Scientist: The target is a YprB ribonuclease H-like domain-containing protein from the Parcubacteria group: MPNGMRKIVFDIETKNFLSEVEKIDLALVAIHDSLTDSYSSYLEEDLAKLWPILERADMLIGFNSDHFDIPILNKYYPGDLTKIKSLDILKEIKDSYGRRMRLRRAT

The starting binder is an antibody Fv: VH: EVQLVESGGGLVQPGGSLRLSCAASGFTVSDVYMHWVRQAPGKGLEWVARIRLSLGIIRYADSVKGRFTISADTSKNTAYLQMNSLRAEDTAVYYCAKSDPGPALYAMYVWGQGTLVTVSS VL: DIQMTQSPSSLSASVGDRVTITCRASQDDDDYGGYVTAWYQQKPGKAPKLLIYWVSYLHSGVPSRFSGSGSGTDFTLTISSLQPEDFATYYCQQFDSSTYTFGQGTKVEIK

Computed backbone of the complex, before any changes:
Amino acid sequence: MPNGMRKIVFDIETKNFLSEVEKIDLALVAIHDSLTDSYSSYLEEDLAKLWPILERADMLIGFNSDHFDIPILNKYYPGDLTKIKSLDILKEIKDSYGRRMRLRRAT
Amino acid sequence: EVQLVESGGGLVQPGGSLRLSCAASGFTVSDVYMHWVRQAPGKGLEWVARIRLSLGIIRYADSVKGRFTISADTSKNTAYLQMNSLRAEDTAVYYCAKSDPGPALYAMYVWGQGTLVTVSS
Amino acid sequence: DIQMTQSPSSLSASVGDRVTITCRASQDDDDYGGYVTAWYQQKPGKAPKLLIYWVSYLHSGVPSRFSGSGSGTDFTLTISSLQPEDFATYYCQQFDSSTYTFGQGTKVEIK
Repeated sequence: MPNGMRKIVFDIETKNFLSEVEKIDLALVAIHDSLTDSYSSYLEEDLAKLWPILERADMLIGFNSDHFDIPILNKYYPGDLTKIKSLDILKEIKDSYGRRMRLRRAT
Repeated sequence: EVQLVESGGGLVQPGGSLRLSCAASGFTVSDVYMHWVRQAPGKGLEWVARIRLSLGIIRYADSVKGRFTISADTSKNTAYLQMNSLRAEDTAVYYCAKSDPGPALYAMYVWGQGTLVTVSS
Repeated sequence: DIQMTQSPSSLSASVGDRVTITCRASQDDDDYGGYVTAWYQQKPGKAPKLLIYWVSYLHSGVPSRFSGSGSGTDFTLTISSLQPEDFATYYCQQFDSSTYTFGQGTKVEIK
């Protein structure tokens, strides 16, 4: 077994869309768990089953998740999900684009 | 101010029916989990049913499934428990209670005063 | 499904005593990580009041002498210094597979 990194790819569905993230209501969380190679979804009433999975993850992976999904989930989570290592794909795309622009100018 | 007020309890014969009401104020019943919890005289607490109206989620304890129906009416801001085919063991004080979607999702932090249901021949 | 057993069923204690009440689940609920555990206080003729949720989180307005702990199948409520107003019956509560289960209760009486 390599380093055994457990990655949880996650995405949320919401009941509304508001500029104030703390007022957005959660409808559903969908995840892919690299340990089990499985997909699952969690309604609001099932969130307690999700928390142990996220806590045991080595990394959470999402799109724009540091600014949207994580703050919304944190409203329901008794602790603080920002303490779990997170890879935000949108943030990585922005960083990668910046490196290409700097490299192009240098050449 | 958040409050829950139950009504509709009384004396009923076995096999009869009653409808309990839980009038809510200070919040909208469709935004939360509304519960019924009962307590037989001198006994502990027993969860009966809950509804999460805006998500379409309804759940019952096995002891009442098929006989009781929980519902809610947003226009009256009231939850209901329709109790049919009543049995002597359904005799209890019936509380309504509220859970919020949030960190205390699985806890009931606002309770009404209760309404007594007596099922006796 | 899950059953919750409290110990003791009743106890007598003096004002100022440390009181510990335990609650044991009939099944390991690793799937929920303990997040579903709550404790309630009920005085005669009154509705229950929430004391603690998520094992150890003190509900707003509850005195700091109340605390909760536990994991797996075993959970405790502690009153660090019993006060006269703490005479009550205490219930633990768990959520399991869309349903709620209460312990049978622990009656706390003054010596």

Where do they meet?

Colleague: Mainly along the target's helical stretch from Glu44 to Glu55, flanked by loop residues Lys15 and Pro78. The structures are predicted, and every binding outcome is computed from them rather than measured. H: and L: mark the antibody's heavy and light chains, each numbered sequentially; unprefixed residues are the target's.

Scientist: What is the expected outcome of H:Arg52Glu/H:Pro103Tyr/L:Tyr35Asn/L:Trp54Leu?

Colleague: Much weaker binding is expected, with no reliable placement on the target. In the template, our best design so far, H:Arg52 forms a salt bridge with Glu44, L:Tyr35 hydrogen-bonds to Glu55, and H:Pro103 and L:Trp54 rest against Pro78. Glutamate could repel Glu44, but no single substitution can be blamed.

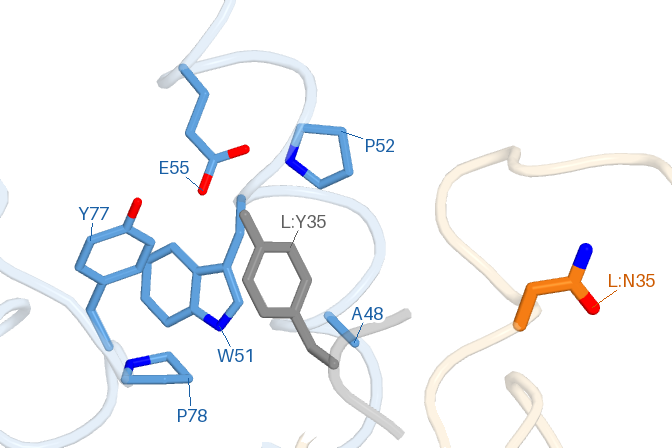
L:Tyr35Asn overlaid on the earlier pose near Pro52 and Glu55, with the old side chain gray, the new one orange and target residues blue. These views use one predicted model apiece and draw its polar contacts as dashes; the text follows the consensus of the predictions, so the two can differ.

Scientist: Is H:Arg59Asn/H:Pro103Ala/L:Phe95Asn/L:Ser98Ile predicted to bind less well than the template?

Colleague: Yes, far weaker binding is predicted, in a different pose. H:Arg59 loses its salt bridge to Glu45, and light positions 95 and 98 no longer graze that residue. H:Ala103 brushes Asp11 and Ile12 instead of Pro78. Losing charge pairing at Glu45 may contribute.

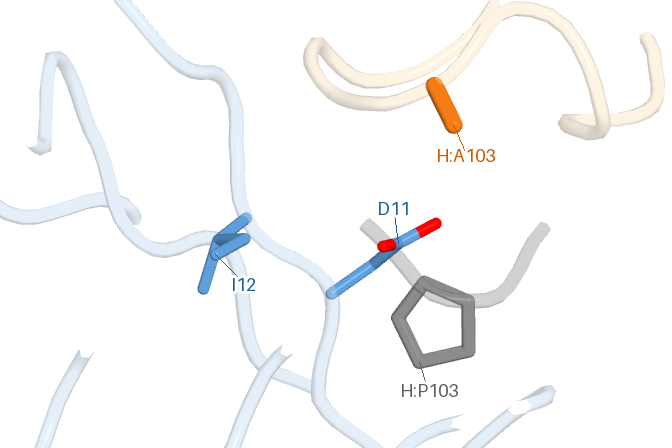
H:Pro103Ala near Asp11 and Ile12, with the old binder overlaid on the new pose.

Scientist: What's the outcome of H:Pro103Tyr alone?

Colleague: A large predicted reduction. This CDR-H3 proline lies against Pro78, whereas the tyrosine variant has no dependable pose. The contacts don't explain why it fares so poorly on this template.

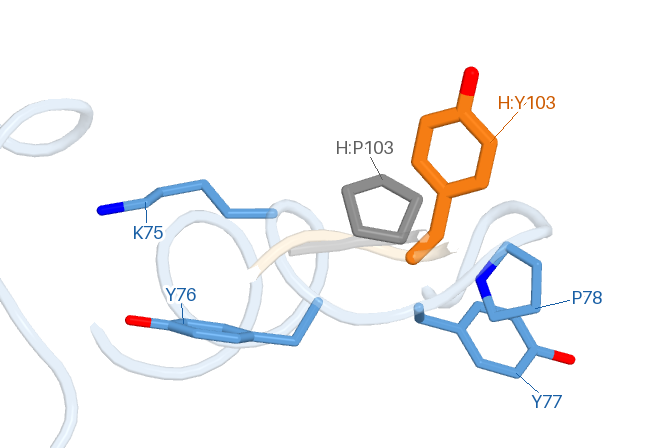
H:Pro103Tyr with Lys75, Tyr76, Tyr77 and Pro78.

Scientist: Tell me what H:Leu55Thr/H:Arg59Tyr/H:Pro101Val/H:Tyr106Asn does to predicted affinity.

Colleague: It lowers predicted affinity sharply and leaves the pose uncertain. In the template, H:Leu55 touches Lys15 and Glu44, H:Arg59 pairs with Glu45, and H:Pro101 skims Glu44 and Tyr76. H:Tyr106 hydrogen-bonds to the backbone of Glu45, Leu47 and Ala48, which the shorter asparagine may not reach.

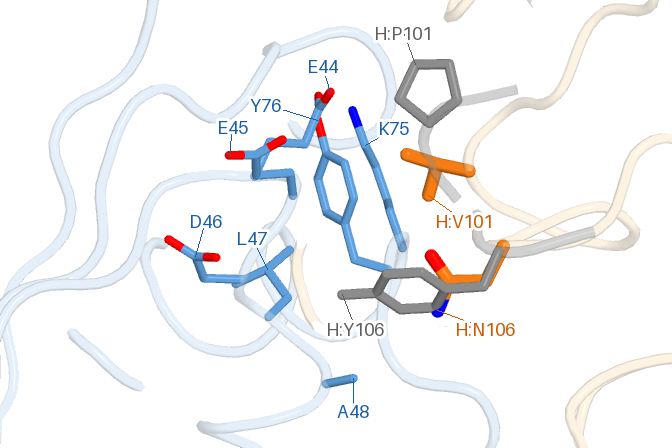
H:Tyr106Asn and H:Pro101Val overlaid on the earlier pose near Glu44 to Ala48, Lys75 and Tyr76.

Scientist: Is predicted binding worse or better with L:Gly33Leu?

Colleague: Much worse, by prediction, and no clear pose emerges. This CDR-L1 glycine makes no lasting target contact. Glycine allows tight turns, so a bulky replacement might disturb the loop carrying the contact residues L:Tyr32 and L:Tyr35.

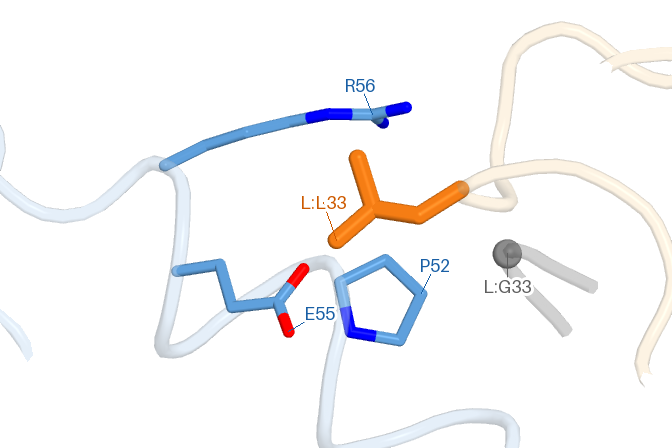
L:Gly33Leu overlaid on the earlier pose near Pro52, Glu55 and Arg56.

Scientist: What should we expect from H:Tyr106Leu?

Colleague: Greatly diminished binding is expected, with no convincing placement. The CDR-H3 tyrosine lies against Glu45 and Ala48 while hydrogen-bonding to the backbone there. Leucine is hydrophobic but lacks both ring and hydroxyl, suggesting that this spot needs a precisely placed polar group.

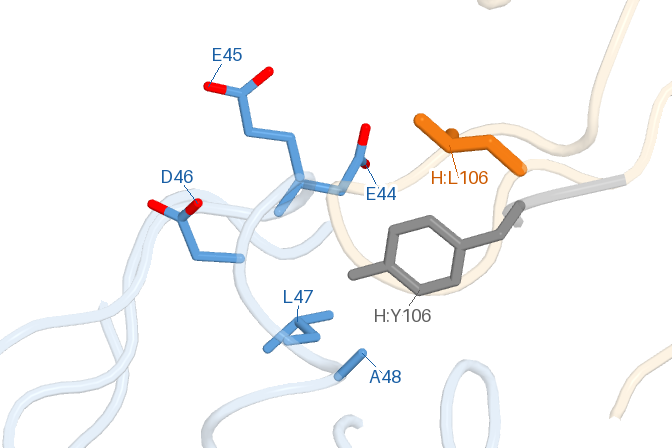
H:Tyr106Leu overlaid on the earlier pose near Glu45, Leu47 and Ala48.

Scientist: Would H:Leu55Arg be expected to bind less well?

Colleague: Yes, much weaker binding is expected, and the pose becomes unreliable. The CDR-H2 leucine nestles against Lys15 and Glu44. Its shape may suit their nonpolar stems, while arginine is longer and could bring a positive charge too near Lys15.

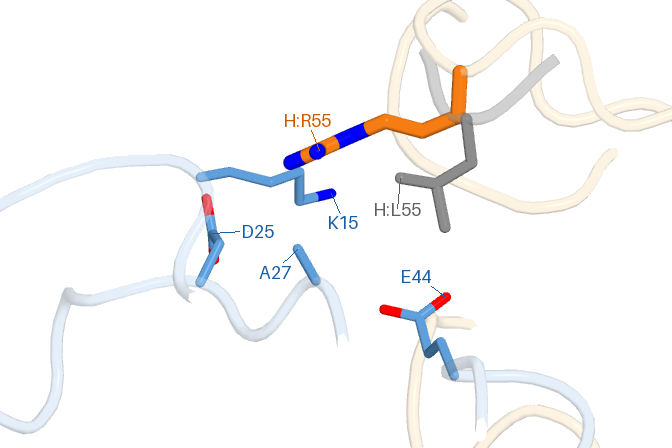
H:Leu55Arg overlaid on the earlier pose near Lys15, Asp25 and Glu44.

Scientist: What's the outcome of H:Ile57Pro/L:Tyr32Val/L:Tyr35Thr/L:Ser98Met?

Colleague: A steep predicted reduction, with the antibody repositioned. Heavy position 57 loses Glu45, and the CDR-L1 positions leave Ala48, Lys49, Pro52 and Glu55. Now L:Val32 touches Leu18 and Lys23, L:Thr35 hydrogen-bonds to the backbone of Phe17 and Ser19, and L:Met98 meets Lys15. These contacts apparently cannot replace the original ones.

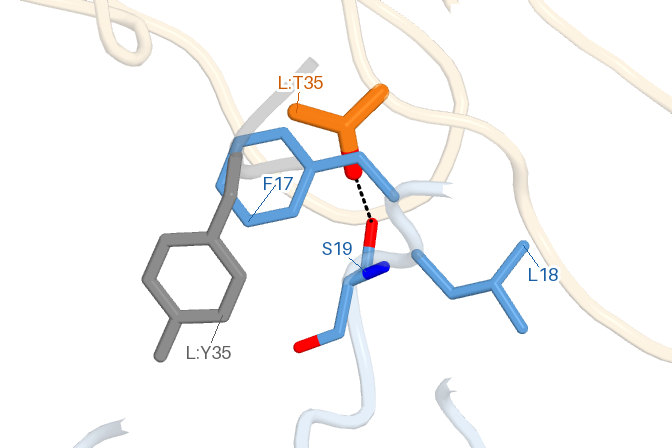
L:Tyr35Thr near Phe17, Leu18 and Ser19, with the old binder overlaid on the new pose.

Scientist: What does H:Arg50Asn/H:Pro101Met/L:Asp31Asn/L:Tyr35Lys do to computed affinity?

Colleague: It lowers computed affinity greatly, leaving no trustworthy pose. H:Pro101 and L:Asp31 only graze the target in the template. The likelier costs are H:Arg50's salt bridge to Glu45, which neutral asparagine cannot make, and L:Tyr35's fit against Pro52 and Glu55, though neither is isolated.

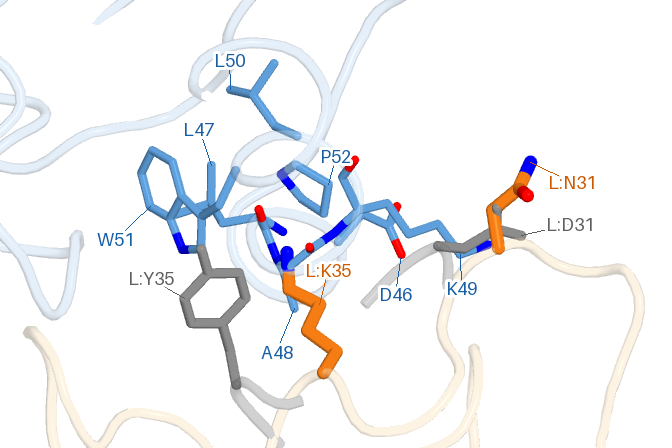
L:Tyr35Lys and L:Asp31Asn overlaid on the earlier pose near Ala48, Lys49, Trp51 and Pro52.

Scientist: Is modelled binding worse or better with L:Val36Thr?

Colleague: Better, in the prediction, so this becomes the template. Threonine is about valine's size, with a hydroxyl replacing a methyl, and both just brush Ala48 from CDR-L1. Elsewhere, L:Ser98 gains a hydrogen bond to Glu45. The benefit may be indirect, since the local contact doesn't account for it.

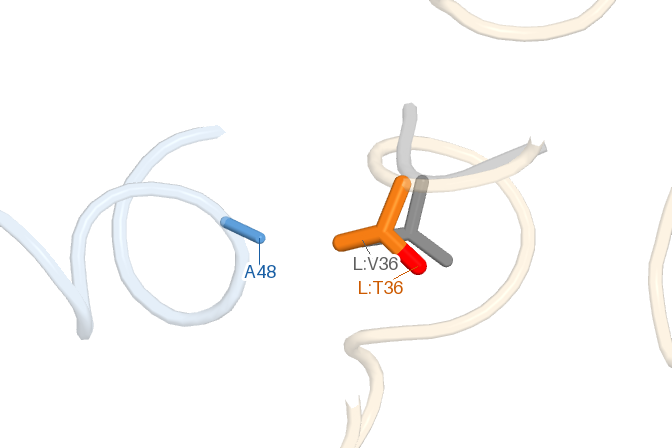
L:Val36Thr beside Ala48.

Scientist: What is the expected outcome of H:Ser54Arg/H:Pro103Tyr/H:Tyr109Asp/L:Val55Ala?

Colleague: Improved binding is expected, and all four carry forward into the template. Where H:Ser54 skimmed Lys15, the long, positive arginine forms a salt bridge with Asp25. H:Tyr103 extends the contact from Pro78 across Lys75, Tyr76 and Tyr77, with a backbone-to-backbone hydrogen bond to Lys75. The other two positions stay off the target, and L:Asp31 gains a salt bridge to Arg56. This round cannot assign credit, but H:Pro103Tyr fared badly alone, so context seems to matter.

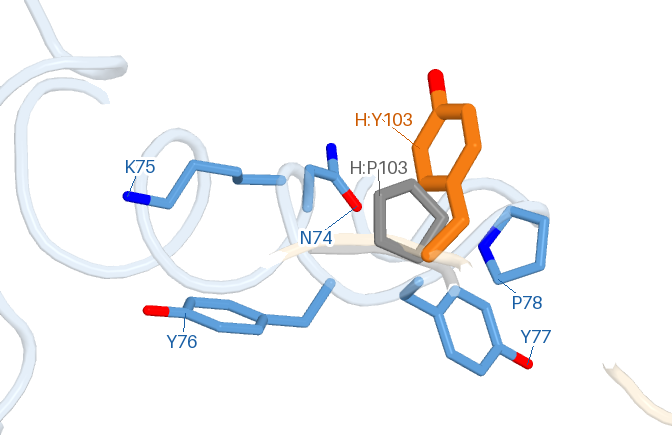
H:Pro103Tyr with the target stretch from Asn74 to Pro78.

Scientist: Is weaker binding predicted for H:Arg54Ser/H:Tyr103Pro/L:Gly33Ile/L:Tyr100Val?

Colleague: Yes, far weaker binding is predicted. Both H:Arg54 and H:Arg52 lose salt bridges to Asp25, and position 103 keeps only Pro78. H:Leu105 leaves Tyr76 and L:Trp54 leaves Trp51, although L:Asp31 gains contact with Pro52. Neither substituted light position holds the target before or after, but crowding at position 33 could add to the cost.

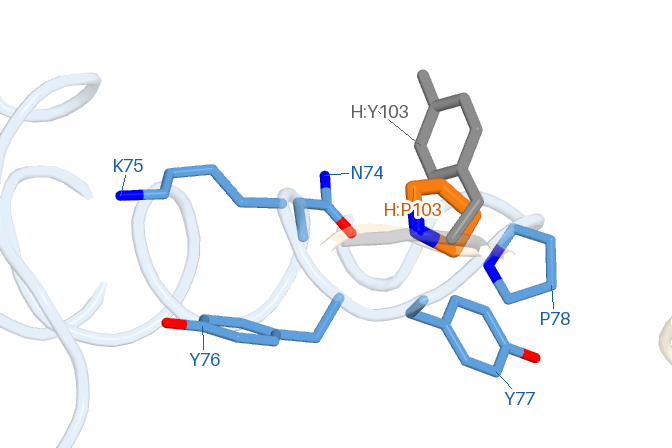
H:Tyr103Pro with Asn74, Lys75, Tyr76, Tyr77 and Pro78.

Scientist: What's the outcome of H:Leu55Ile/H:Gly102Ser/H:Tyr106Ile/L:Phe95Ile?

Colleague: A large predicted reduction, without a settled pose. In the template, H:Leu55 meets Lys15 and Glu44, H:Gly102 grazes Lys75 and Tyr76, and L:Phe95 lies against Glu45. Isoleucine cannot supply H:Tyr106's side-chain hydrogen bonding, which echoes the leucine result, though the other substitutions may matter too.

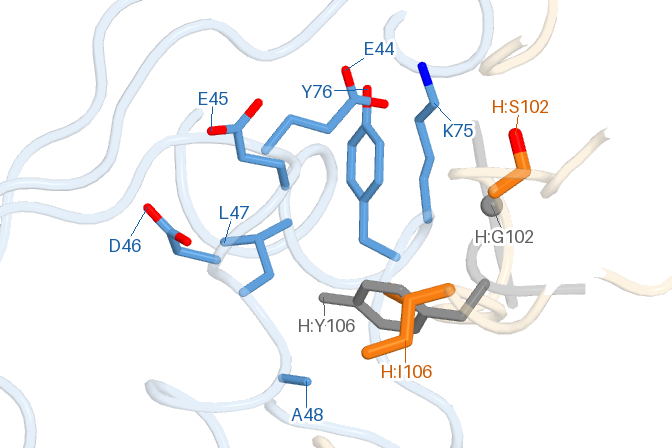
H:Tyr106Ile and H:Gly102Ser near Glu44 to Ala48, Lys75 and Tyr76.

Scientist: Tell me what H:Tyr103Pro alone does to predicted affinity.

Colleague: It leaves predicted affinity about unchanged, and the template keeps tyrosine. Proline gives up Lys75, Tyr76 and Tyr77 but retains Pro78, while L:Tyr35 gains close contact with Glu55. The tyrosine's wider footprint therefore seems dispensable, and the earlier gain probably owes more to the substitutions that came with it.

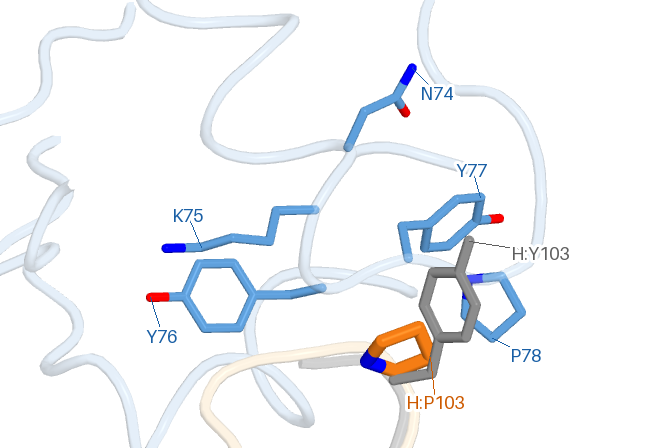
H:Tyr103Pro beside the target segment from Asn74 to Pro78.

Scientist: Is predicted binding worse or better with H:Tyr106Trp?

Colleague: Far worse, as modelled. Tryptophan touches Leu47 and Ala48 and still hydrogen-bonds to the Glu45 backbone, but loses the bonds to Leu47 and Ala48. H:Tyr103 also loses its snug contact with Lys75, and L:Asp31 its bridge to Arg56. A larger ring with a differently placed donor apparently cannot reproduce tyrosine's fit.

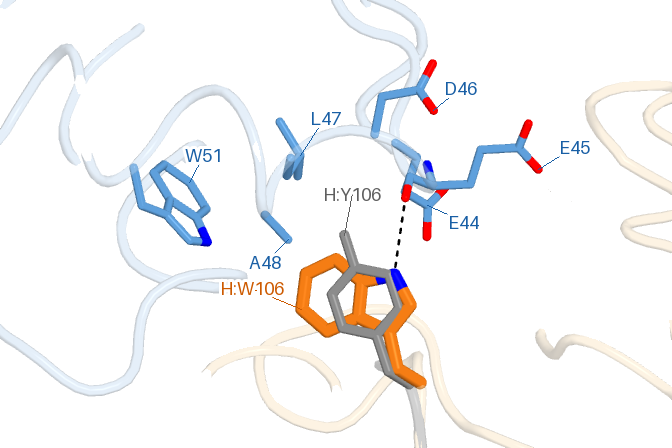
H:Tyr106Trp with Glu45, Leu47, Ala48 and Trp51.

Scientist: What should we expect from H:Arg50His/H:Tyr106His/L:Asp30Leu/L:Tyr32Ser?

Colleague: Much diminished binding is expected, with the placement unresolved. Histidine is shorter than either residue it replaces and mostly neutral, so it may sustain neither H:Arg50's bridge to Glu45 nor H:Tyr106's bonds to the backbone. Serine also removes the L:Tyr32 ring from Ala48, Lys49 and Pro52, whereas L:Asp30 only skims Pro52 in the template.

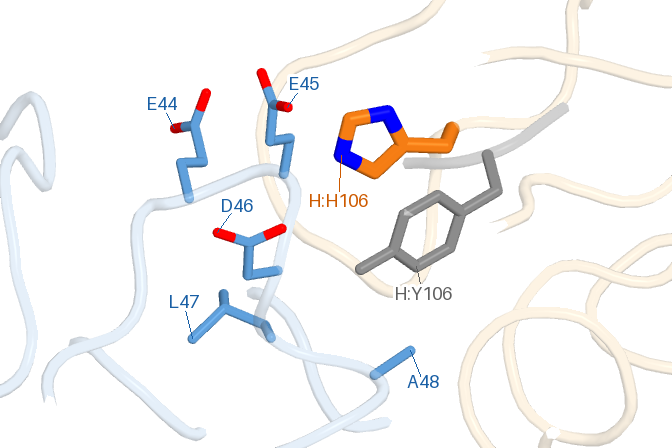
H:Tyr106His overlaid on the earlier pose near Glu45, Leu47 and Ala48.

Scientist: Would H:Tyr103Gly/L:Thr37Leu/L:Tyr57Arg/L:Phe95Trp be expected to bind less well than the template?

Colleague: Yes, much weaker binding is predicted. H:Gly103 loses hold of Lys75 through Pro78, H:Pro101 and H:Leu105 leave Tyr76, and the bridge to Arg56 disappears. L:Arg57 trades a ring against Pro78 for a hydrogen bond to its backbone, L:Trp95 adds one to the Glu45 backbone, and position 37 stays off the target. The new bonds seem not to repay the lost packing.

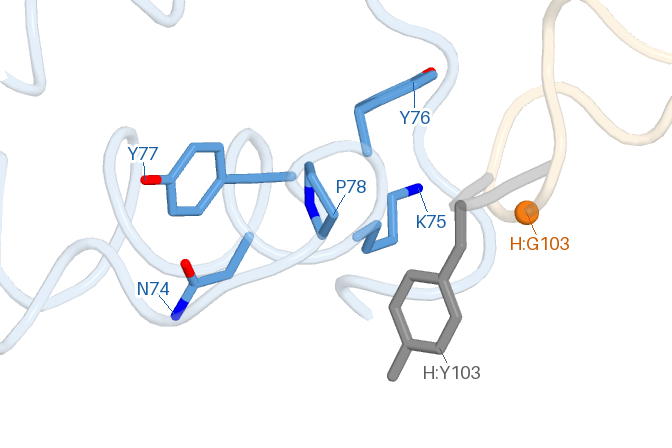
H:Tyr103Gly with Asn74, Lys75, Tyr76, Tyr77 and Pro78.

Scientist: Which design comes out best overall?

Colleague: The one carrying H:Ser54Arg/H:Pro103Tyr/H:Tyr109Asp/L:Val36Thr/L:Val55Ala. It is predicted to bind far better than the start, with a confidently modelled interface: VH: EVQLVESGGGLVQPGGSLRLSCAASGFTVSDVYMHWVRQAPGKGLEWVARIRLRLGIIRYADSVKGRFTISADTSKNTAYLQMNSLRAEDTAVYYCAKSDPGYALYAMDVWGQGTLVTVSS VL: DIQMTQSPSSLSASVGDRVTITCRASQDDDDYGGYTTAWYQQKPGKAPKLLIYWASYLHSGVPSRFSGSGSGTDFTLTISSLQPEDFATYYCQQFDSSTYTFGQGTKVEIK

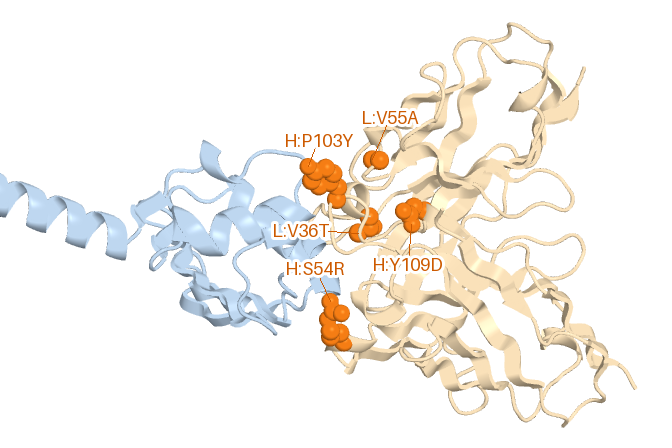
The final complex, with the target pale blue, the binder pale orange and side chains that differ from the start as orange spheres.

Scientist: So what does this target want from a binder?

Colleague: The predictions favor positive side chains facing its acidic patch: H:Arg50 and H:Arg59 at Glu45, H:Arg52 at Glu44 and Asp25, and H:Arg54 at Asp25, although none is tested singly. H:Tyr33 and L:Ser98 add hydrogen bonds to Glu44 and Glu45, and L:Asp31 complements Arg56.

Single substitutions support H:Tyr106 against the backbone of Glu45, Leu47 and Ala48, H:Leu55 beside Lys15, and L:Gly33 and L:Thr36 in CDR-L1. The favored design also lays L:Tyr32 and L:Tyr35 along the helix, with L:Trp54 and L:Tyr57 at Pro78. Heavy position 103 accepts tyrosine or proline in that setting.

The predictions argue against replacing H:Tyr106, even with another aromatic, putting arginine at heavy position 55, or adding bulk at light position 33. Combinations that strip the arginines or the light chain's contacting rings also fare poorly, and fresh hydrogen bonds do not reliably compensate.